# Nanobody replacements against a Helicobacter pylori CHC2 zinc finger protein

The nanobody covered a surface of short strands and loops on the CHC2 zinc finger domain-containing protein of Helicobacter pylori, where phenylalanines and a leucine lay among lysines and small polar residues. All structures and binding effects described here came from computational prediction, not from laboratory measurement.

Target sequence: MIINFEGLKNIVSVVDVVEKYLDLHKCGANLKACCPFHDERSASFFISQEKNLFKCFGCGVSGDAFKFLQEFKKISFTEAIQEIASMYNYPLEYDNNEEKQEKKG

Starting nanobody: QVQLQESGGGLVQAGGSLRLSCTASGRLFSDTIMGWFRQAPGKDREFVAAIFWIDGSADNAGSVKGRFTISRDNAKNTVYLQMNSLKPEDTAVYYCAADDFSTYDGGNIEGYWGQGTQVTVSS

Predicted structure:
Amino acid sequence: MIINFEGLKNIVSVVDVVEKYLDLHKCGANLKACCPFHDERSASFFISQEKNLFKCFGCGVSGDAFKFLQEFKKISFTEAIQEIASMYNYPLEYDNNEEKQEKKG
Amino acid sequence: QVQLQESGGGLVQAGGSLRLSCTASGRLFSDTIMGWFRQAPGKDREFVAAIFWIDGSADNAGSVKGRFTISRDNAKNTVYLQMNSLKPEDTAVYYCAADDFSTYDGGNIEGYWGQGTQVTVSS
Repeated sequence: MIINFEGLKNIVSVVDVVEKYLDLHKCGANLKACCPFHDERSASFFISQEKNLFKCFGCGVSGDAFKFLQEFKKISFTEAIQEIASMYNYPLEYDNNEEKQEKKG
Repeated sequence: QVQLQESGGGLVQAGGSLRLSCTASGRLFSDTIMGWFRQAPGKDREFVAAIFWIDGSADNAGSVKGRFTISRDNAKNTVYLQMNSLKPEDTAVYYCAADDFSTYDGGNIEGYWGQGTQVTVSS
């Protein structure tokens, strides 16, 4: 289990992560792009900088930077954390002392 | 909470024009996106157009580009879809939608939807 995820979440920008993959264009105080999750070539993918969230208005996929990577690269949440941590040079800390669970009989 | 009410649907001949309206009741935030979707019988709902509420920047689906124009009137809390050069393929129920990112629940962002208005284009 990653025990310092909240520290990473507090510094991660959805804009920083998404701009590595998509061409972002200004839309007032926010950003837009063509959605990578469906075949439409309209600019229906939006980022709220204030809320640090994205949403594709066209297909409904939405969330934070970690959700973006999970959907975009088809990877797990843990894998997305590891990739974003690498982008930010954020040393992840793991809890290796998980309690063992008793099997029910 | 935002409630959406569409109007302006109806029957029109091919080549004609129609203007849909969608009025929002409730508070609209600066990062609100509003727009239109449509669903023809037996087909999936598809994106038509969206507009960013605060500055009016907009985009359209490729299938309607050049024929449909989305716009808004801040004073009336209303978005419009001007539909020109209508084709029988444009026949659908048209839904107004809005998203203000305020409904984020840690996993997803739910939007607001109107009840729909029928547009029928005859040949």

Numbering ran sequentially along each chain, without an antibody scheme. Every replacement was in the binder, and each variant was compared with the baseline, the best design up to that point.

## S57G and D59T

In CDR2, S57 grazed target C27, while D59 lay against target A43 and hydrogen-bonded to its backbone. With both replaced, the modelled interface improved, and this variant became the baseline. T59 kept the hydrogen bond and also reached target F46, G57 brushed target C27 and G28, and binder D55 settled against G28. Threonine's methyl group may have suited the aromatic neighbour, though neither replacement was tested alone.

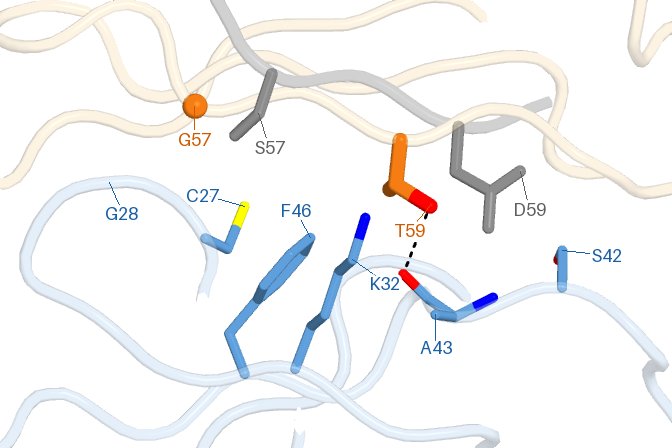
D59T and S57G near target C27, G28, A43 and F46, with old side chains gray, new ones orange and target residues blue. The close-ups each come from a single predicted structure, whose polar contacts are dashed; some don't hold up in repeat predictions, and the text doesn't count them.

## G57L and F101Y

G57 had little contact, whereas F101 in CDR3 nestled among target F46, S48, K51, L53, F54 and K55. Predicted affinity fell sharply. L57 pressed on target C27 and K32, and Y101 kept most of the old contacts, apart from F46. Despite new hydrogen bonds elsewhere, binder D55 lost its hold on target G28 and A29, so leucine may have displaced CDR2.

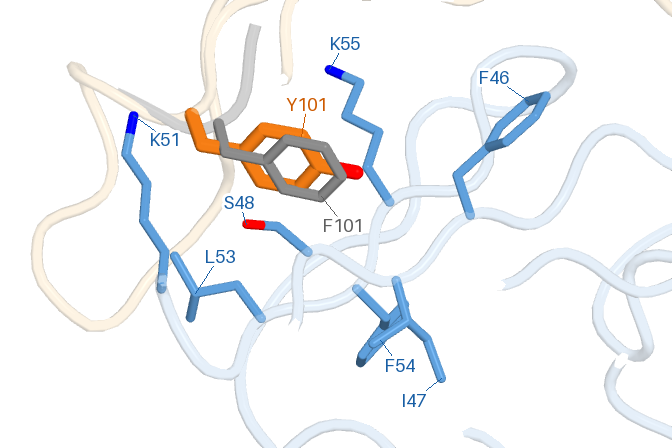
F101Y among target F46, S48, K51, L53, F54 and K55.

## T59F

T59 touched target F46 and hydrogen-bonded to the backbone of target A43. The variant was predicted to bind far more weakly. Phenylalanine retained only the F46 contact, while binder F37 and A50 lost target G58 and F46, respectively. The ring could not form the hydrogen bond and was probably too bulky.

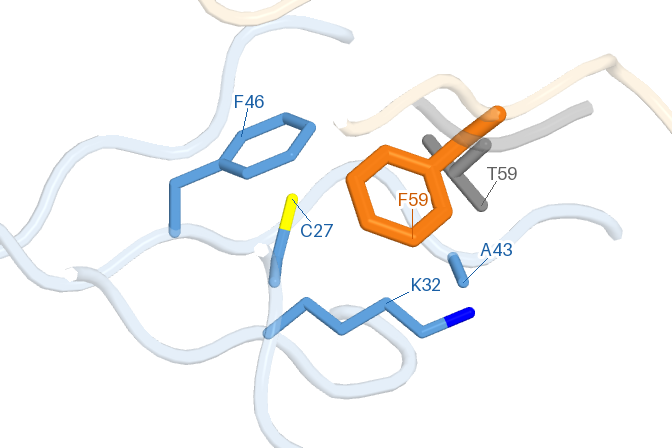
T59F beside target C27, K32, A43 and F46.

## D100L and F101A

In CDR3, D100 made a backbone hydrogen bond to target K55, and F101 filled the neighbouring patch around target L53. The modelled interface deteriorated. L100 found no stable contact and A101 only grazed K55, so lost burial was a likely contributor.

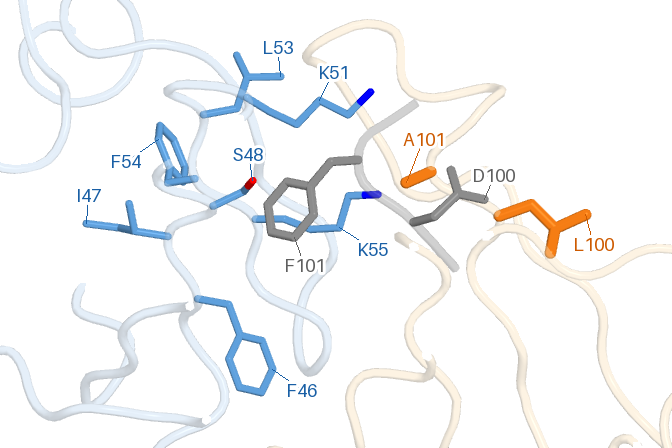
F101A and D100L near target F46, L53, F54 and K55.

## A50F and S102Y

A50 in CDR2 sat against target F46 and F57, and S102 in CDR3 brushed target K51. Predicted binding was much worse, and the nanobody could not be placed reliably. An added ring may have overcrowded the space that alanine occupied.

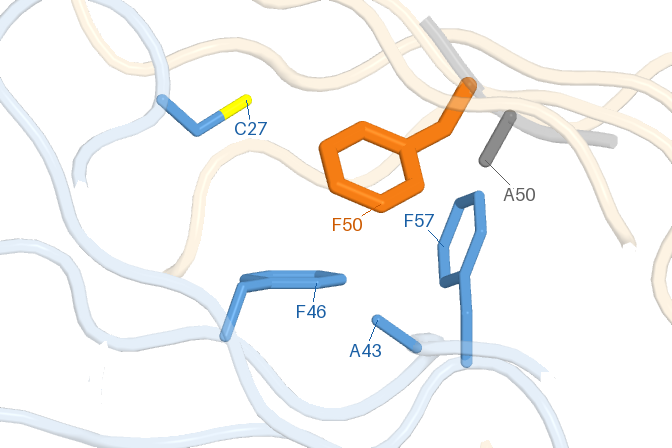
A50F beside target C27, A43, F46 and F57.

## D99G and G107L

D99 in CDR3 rested on target F57 and formed a salt bridge with target K55; G107 lightly touched target G60 and V61. Predicted affinity dropped steeply, with no dependable binding geometry. Removing the charge pair was one plausible cause, and restricting the loop at 107 another.

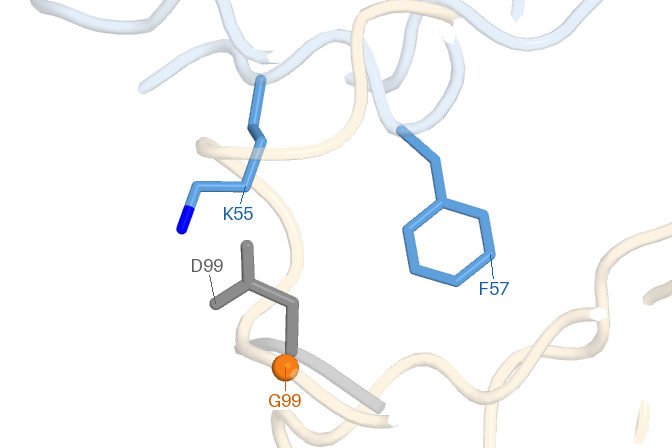
D99G near target K55 and F57, overlaid on the earlier design's pose.

## D55Y and F101E

D55 in CDR2 touched target G28 and hydrogen-bonded to the backbone of target A29, while F101 occupied the L53 patch. The pair was predicted to bind far worse and gave no convincing complex. Despite nearby lysines, glutamate may have been costly to bury there.

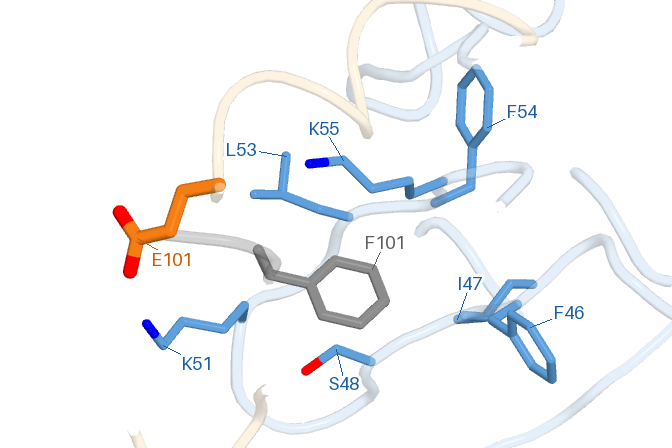
F101E near target F46, K51, L53 and K55, overlaid on the earlier design's pose.

## S102N

S102 made only a glancing contact with target K51. With asparagine there, predicted affinity fell. N102 gained a hydrogen bond to K51, so the contacts did not explain the decline.

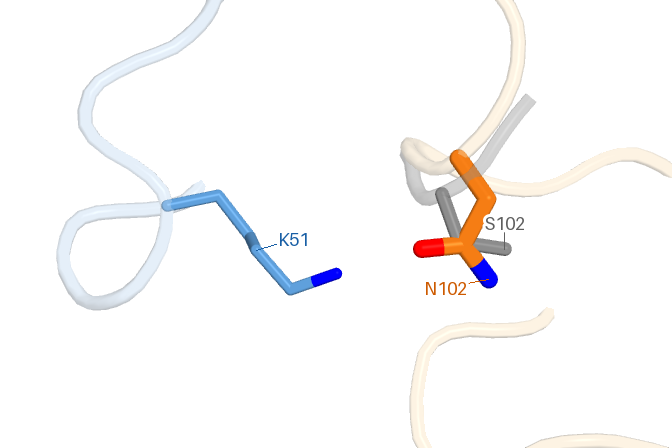
S102N beside target K51.

## F52W

F52 in CDR2 lay across target C27, N30 and F46. The tryptophan variant was predicted to bind more tightly and became the baseline. W52 kept those contacts and extended to target I47 and S48, while binder I109 gained contact with target L53. The larger ring apparently covered surface that phenylalanine had left open.

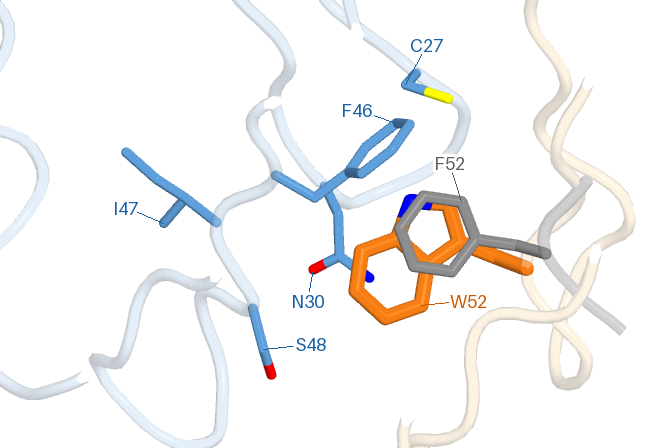
F52W against target C27, N30, F46, I47 and S48.

## A58P and F101N

A58 in CDR2 skimmed target C27, and F101 now contacted target S48, L53, F54 and K55. The modelled interface deteriorated badly, leaving the nanobody's position uncertain. Proline may have distorted CDR2, or asparagine may have been too small and polar to stand in for the ring.

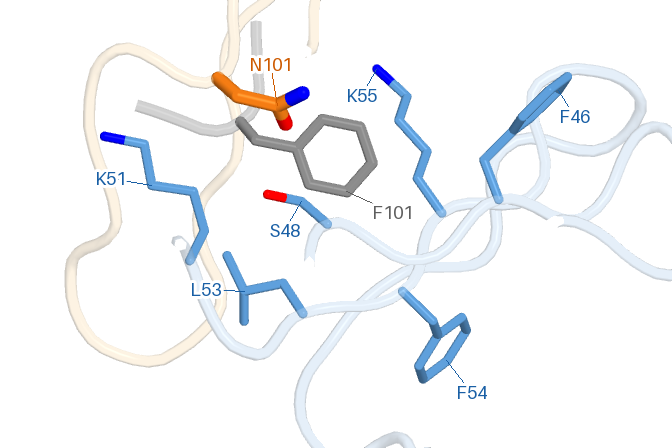
F101N among target S48, L53, F54 and K55.

## A98P

A98, near the start of CDR3, had marginal contact with target F57. Proline lowered predicted affinity greatly. P98 had no lasting contact, and binder A97, F37 and F47 lost target F57, G58 and S42, respectively. Although CDR2 gained hydrogen bonds, the constrained backbone seemed to have shifted the nanobody's seating.

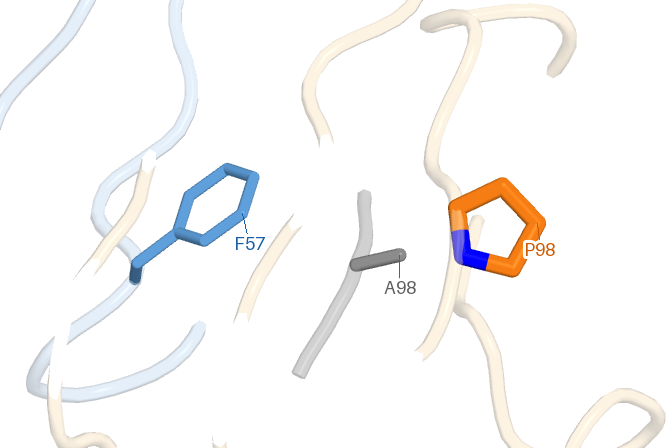
A98P beside target F57.

## I33F and F101M

I33 in CDR1 leaned on target F46 and F57, and F101 on the L53 patch. This variant was predicted to bind much more weakly. Both new residues kept their predecessors' partners, but binder W52 lost target F46 and I47. The bulkier F33 may have nudged the tryptophan aside.

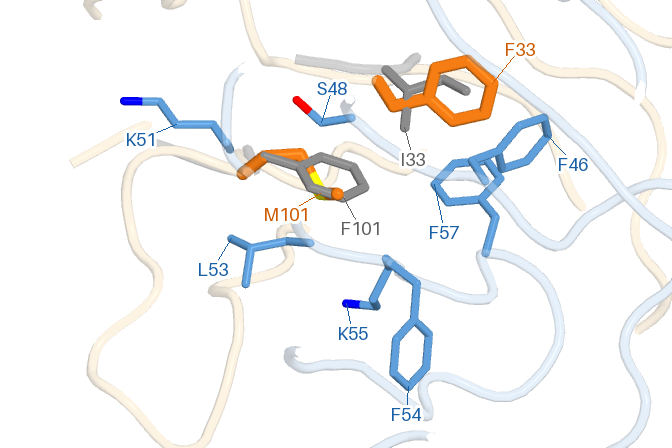
F101M and I33F near target F46, L53, K55 and F57.

## G35Y and T59I

G35 in CDR1 just reached target F57. In this baseline, T59 touched target F46 and hydrogen-bonded to target K32. Predicted affinity fell a long way, and no trustworthy complex emerged. Tyrosine may have lacked room, and isoleucine removed the hydrogen-bonding hydroxyl.

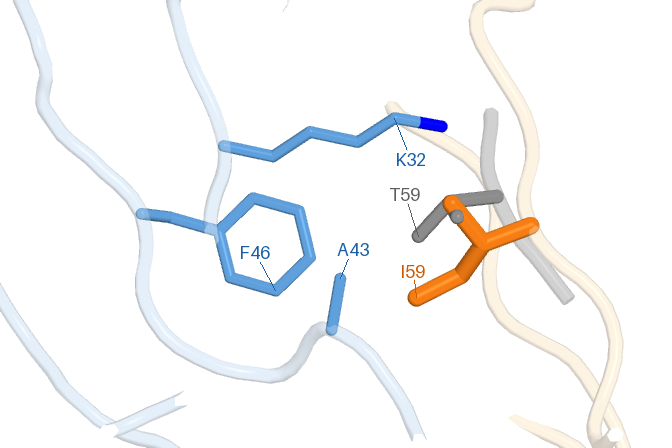
T59I near target K32, A43 and F46.

## D31S and F101Y

D31 in CDR1 formed a salt bridge with target K51 but also lay near the like-charged target E50; F101 sat in the L53 patch. The modelled interface improved, and both replacements were carried forward.

S31 still touched K51, giving up the salt bridge along with the repulsion. Y101 kept the ring contacts, added K51 and hydrogen-bonded to the backbone of target F46 and K55. Either change could have helped. The earlier decline with F101Y may therefore have come from G57L, or from the different surroundings before W52.

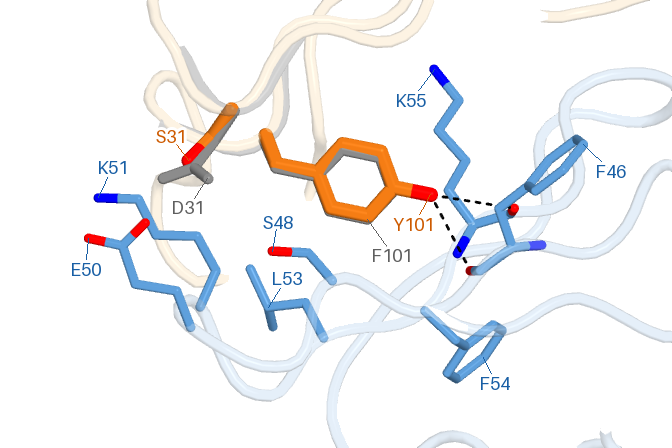
F101Y and D31S near target F46, E50, K51, L53 and K55.

## A97D and I109Y

In CDR3, A97 touched target F57, while I109 lay on target L53, K55 and S62 and made a backbone hydrogen bond to K55. The variant was predicted to bind far worse, with no credible placement. A charge against F57 or excess bulk at 109 could have been responsible.

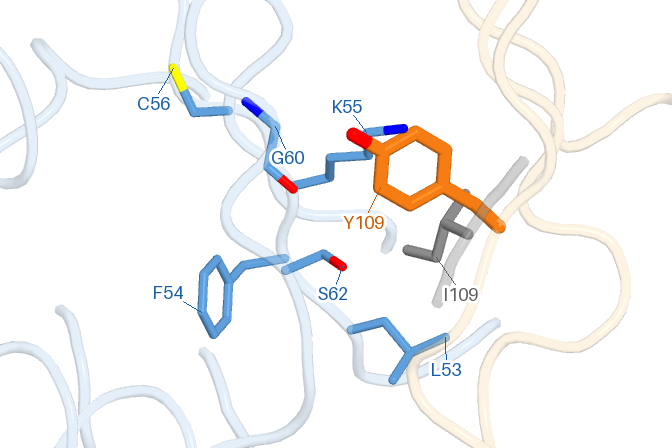
I109Y near target L53, K55 and S62, overlaid on the earlier design's pose.

## W52N and S102Y

W52 spanned target C27, N30, F46, I47 and S48, whereas S102 hardly met target K51. The modelled interface deteriorated severely, and the binding orientation was unresolved. Losing the broad ring was a likely cause, though S102Y had also appeared in an earlier steep decline.

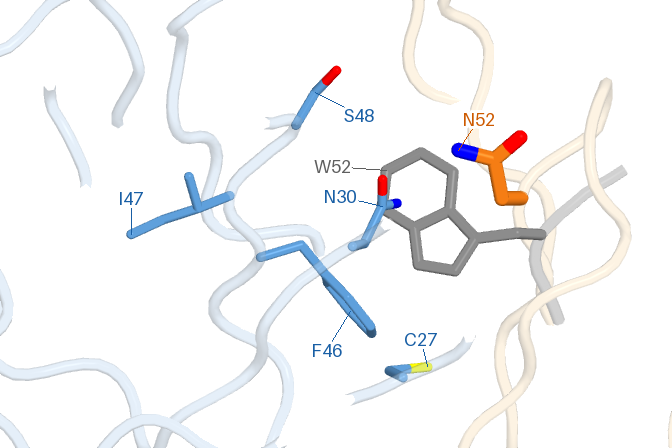
W52N near target C27, N30, F46, I47 and S48.

## W52I and T59D

Alongside W52 and its broad footprint, T59 contacted target C27, K32 and F46 and hydrogen-bonded to K32. Predicted affinity fell heavily. I52 reached only C27 and N30, D59 held only K32 through a salt bridge, and binder S31 lost target K51. The new charge pair apparently could not offset both positions leaving F46.

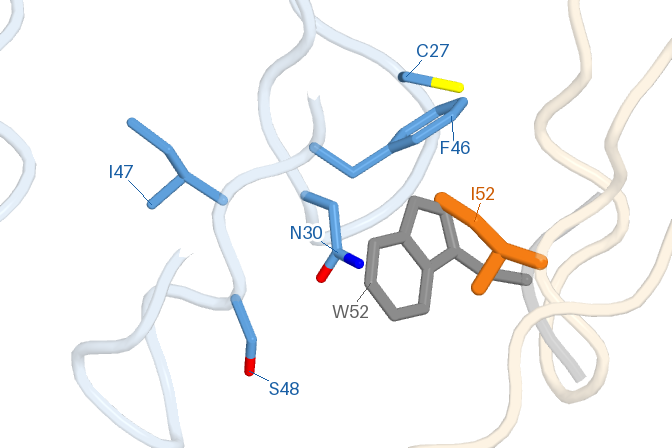
W52I near target C27, N30, F46, I47 and S48.

## W52F and Y101F

W52 reached as far as target I47 and S48, and Y101 hydrogen-bonded to the target backbone. With both returned to phenylalanine, the nanobody was predicted to bind much more weakly. F52 fell short of I47 and S48, F101 lacked the hydrogen bonds, and binder I109 lost target L53. This fitted the gain from F52W alone, but did not isolate tyrosine's contribution.

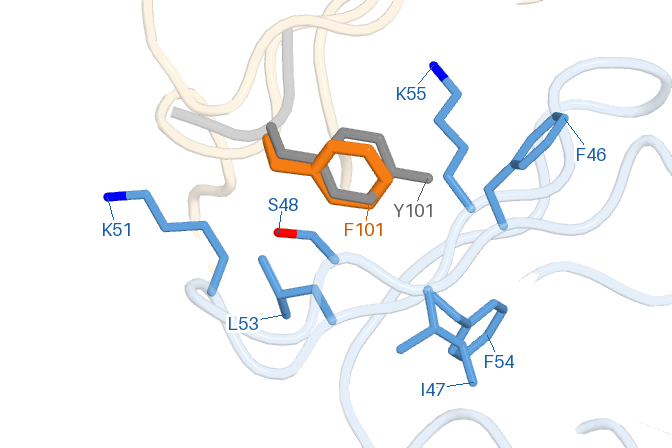
Y101F among target F46, S48, K51, L53, F54 and K55.

## The resulting design

The best design carried D31S, F52W, S57G, D59T and F101Y. It was predicted to bind far better than the starting nanobody, with a confidently modelled interface.

Final nanobody: QVQLQESGGGLVQAGGSLRLSCTASGRLFSSTIMGWFRQAPGKDREFVAAIWWIDGGATNAGSVKGRFTISRDNAKNTVYLQMNSLKPEDTAVYYCAADDYSTYDGGNIEGYWGQGTQVTVSS

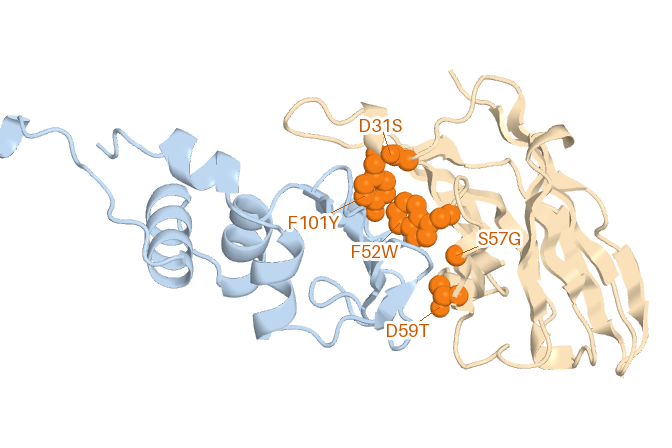
The whole final complex, with the target pale blue, the binder pale orange and side chains that differ from the start as orange spheres.

## What the predictions favored

The predictions favored large aromatics at two binder positions: tryptophan at 52, covering target C27, N30 and F46 through S48, and tyrosine at 101, lying on the L53 patch with backbone hydrogen bonds. The evidence for tryptophan was firmer, since it was tested alone.

Target F46 and F57 formed a hydrophobic centre, met by binder I33, A50 and A97 and by framework F37 and F47. Around it, the favored design used a small hydroxyl-bearing residue at 59 near target K32, aspartate at 99 against target K55, isoleucine at 109 on target L53, aspartate at 55 by the target A29 backbone, and neutral serine at 31 near target E50.

Single replacements argued against phenylalanine at 59, proline at 98 and asparagine at 102. Paired ones suggested, less firmly, avoiding added bulk at 33, 35, 50, 57 and 109, charge at 97, and non-aromatic residues at 52 or 101. A new hydrogen bond or salt bridge did not by itself ensure higher predicted affinity, especially when existing packing was lost.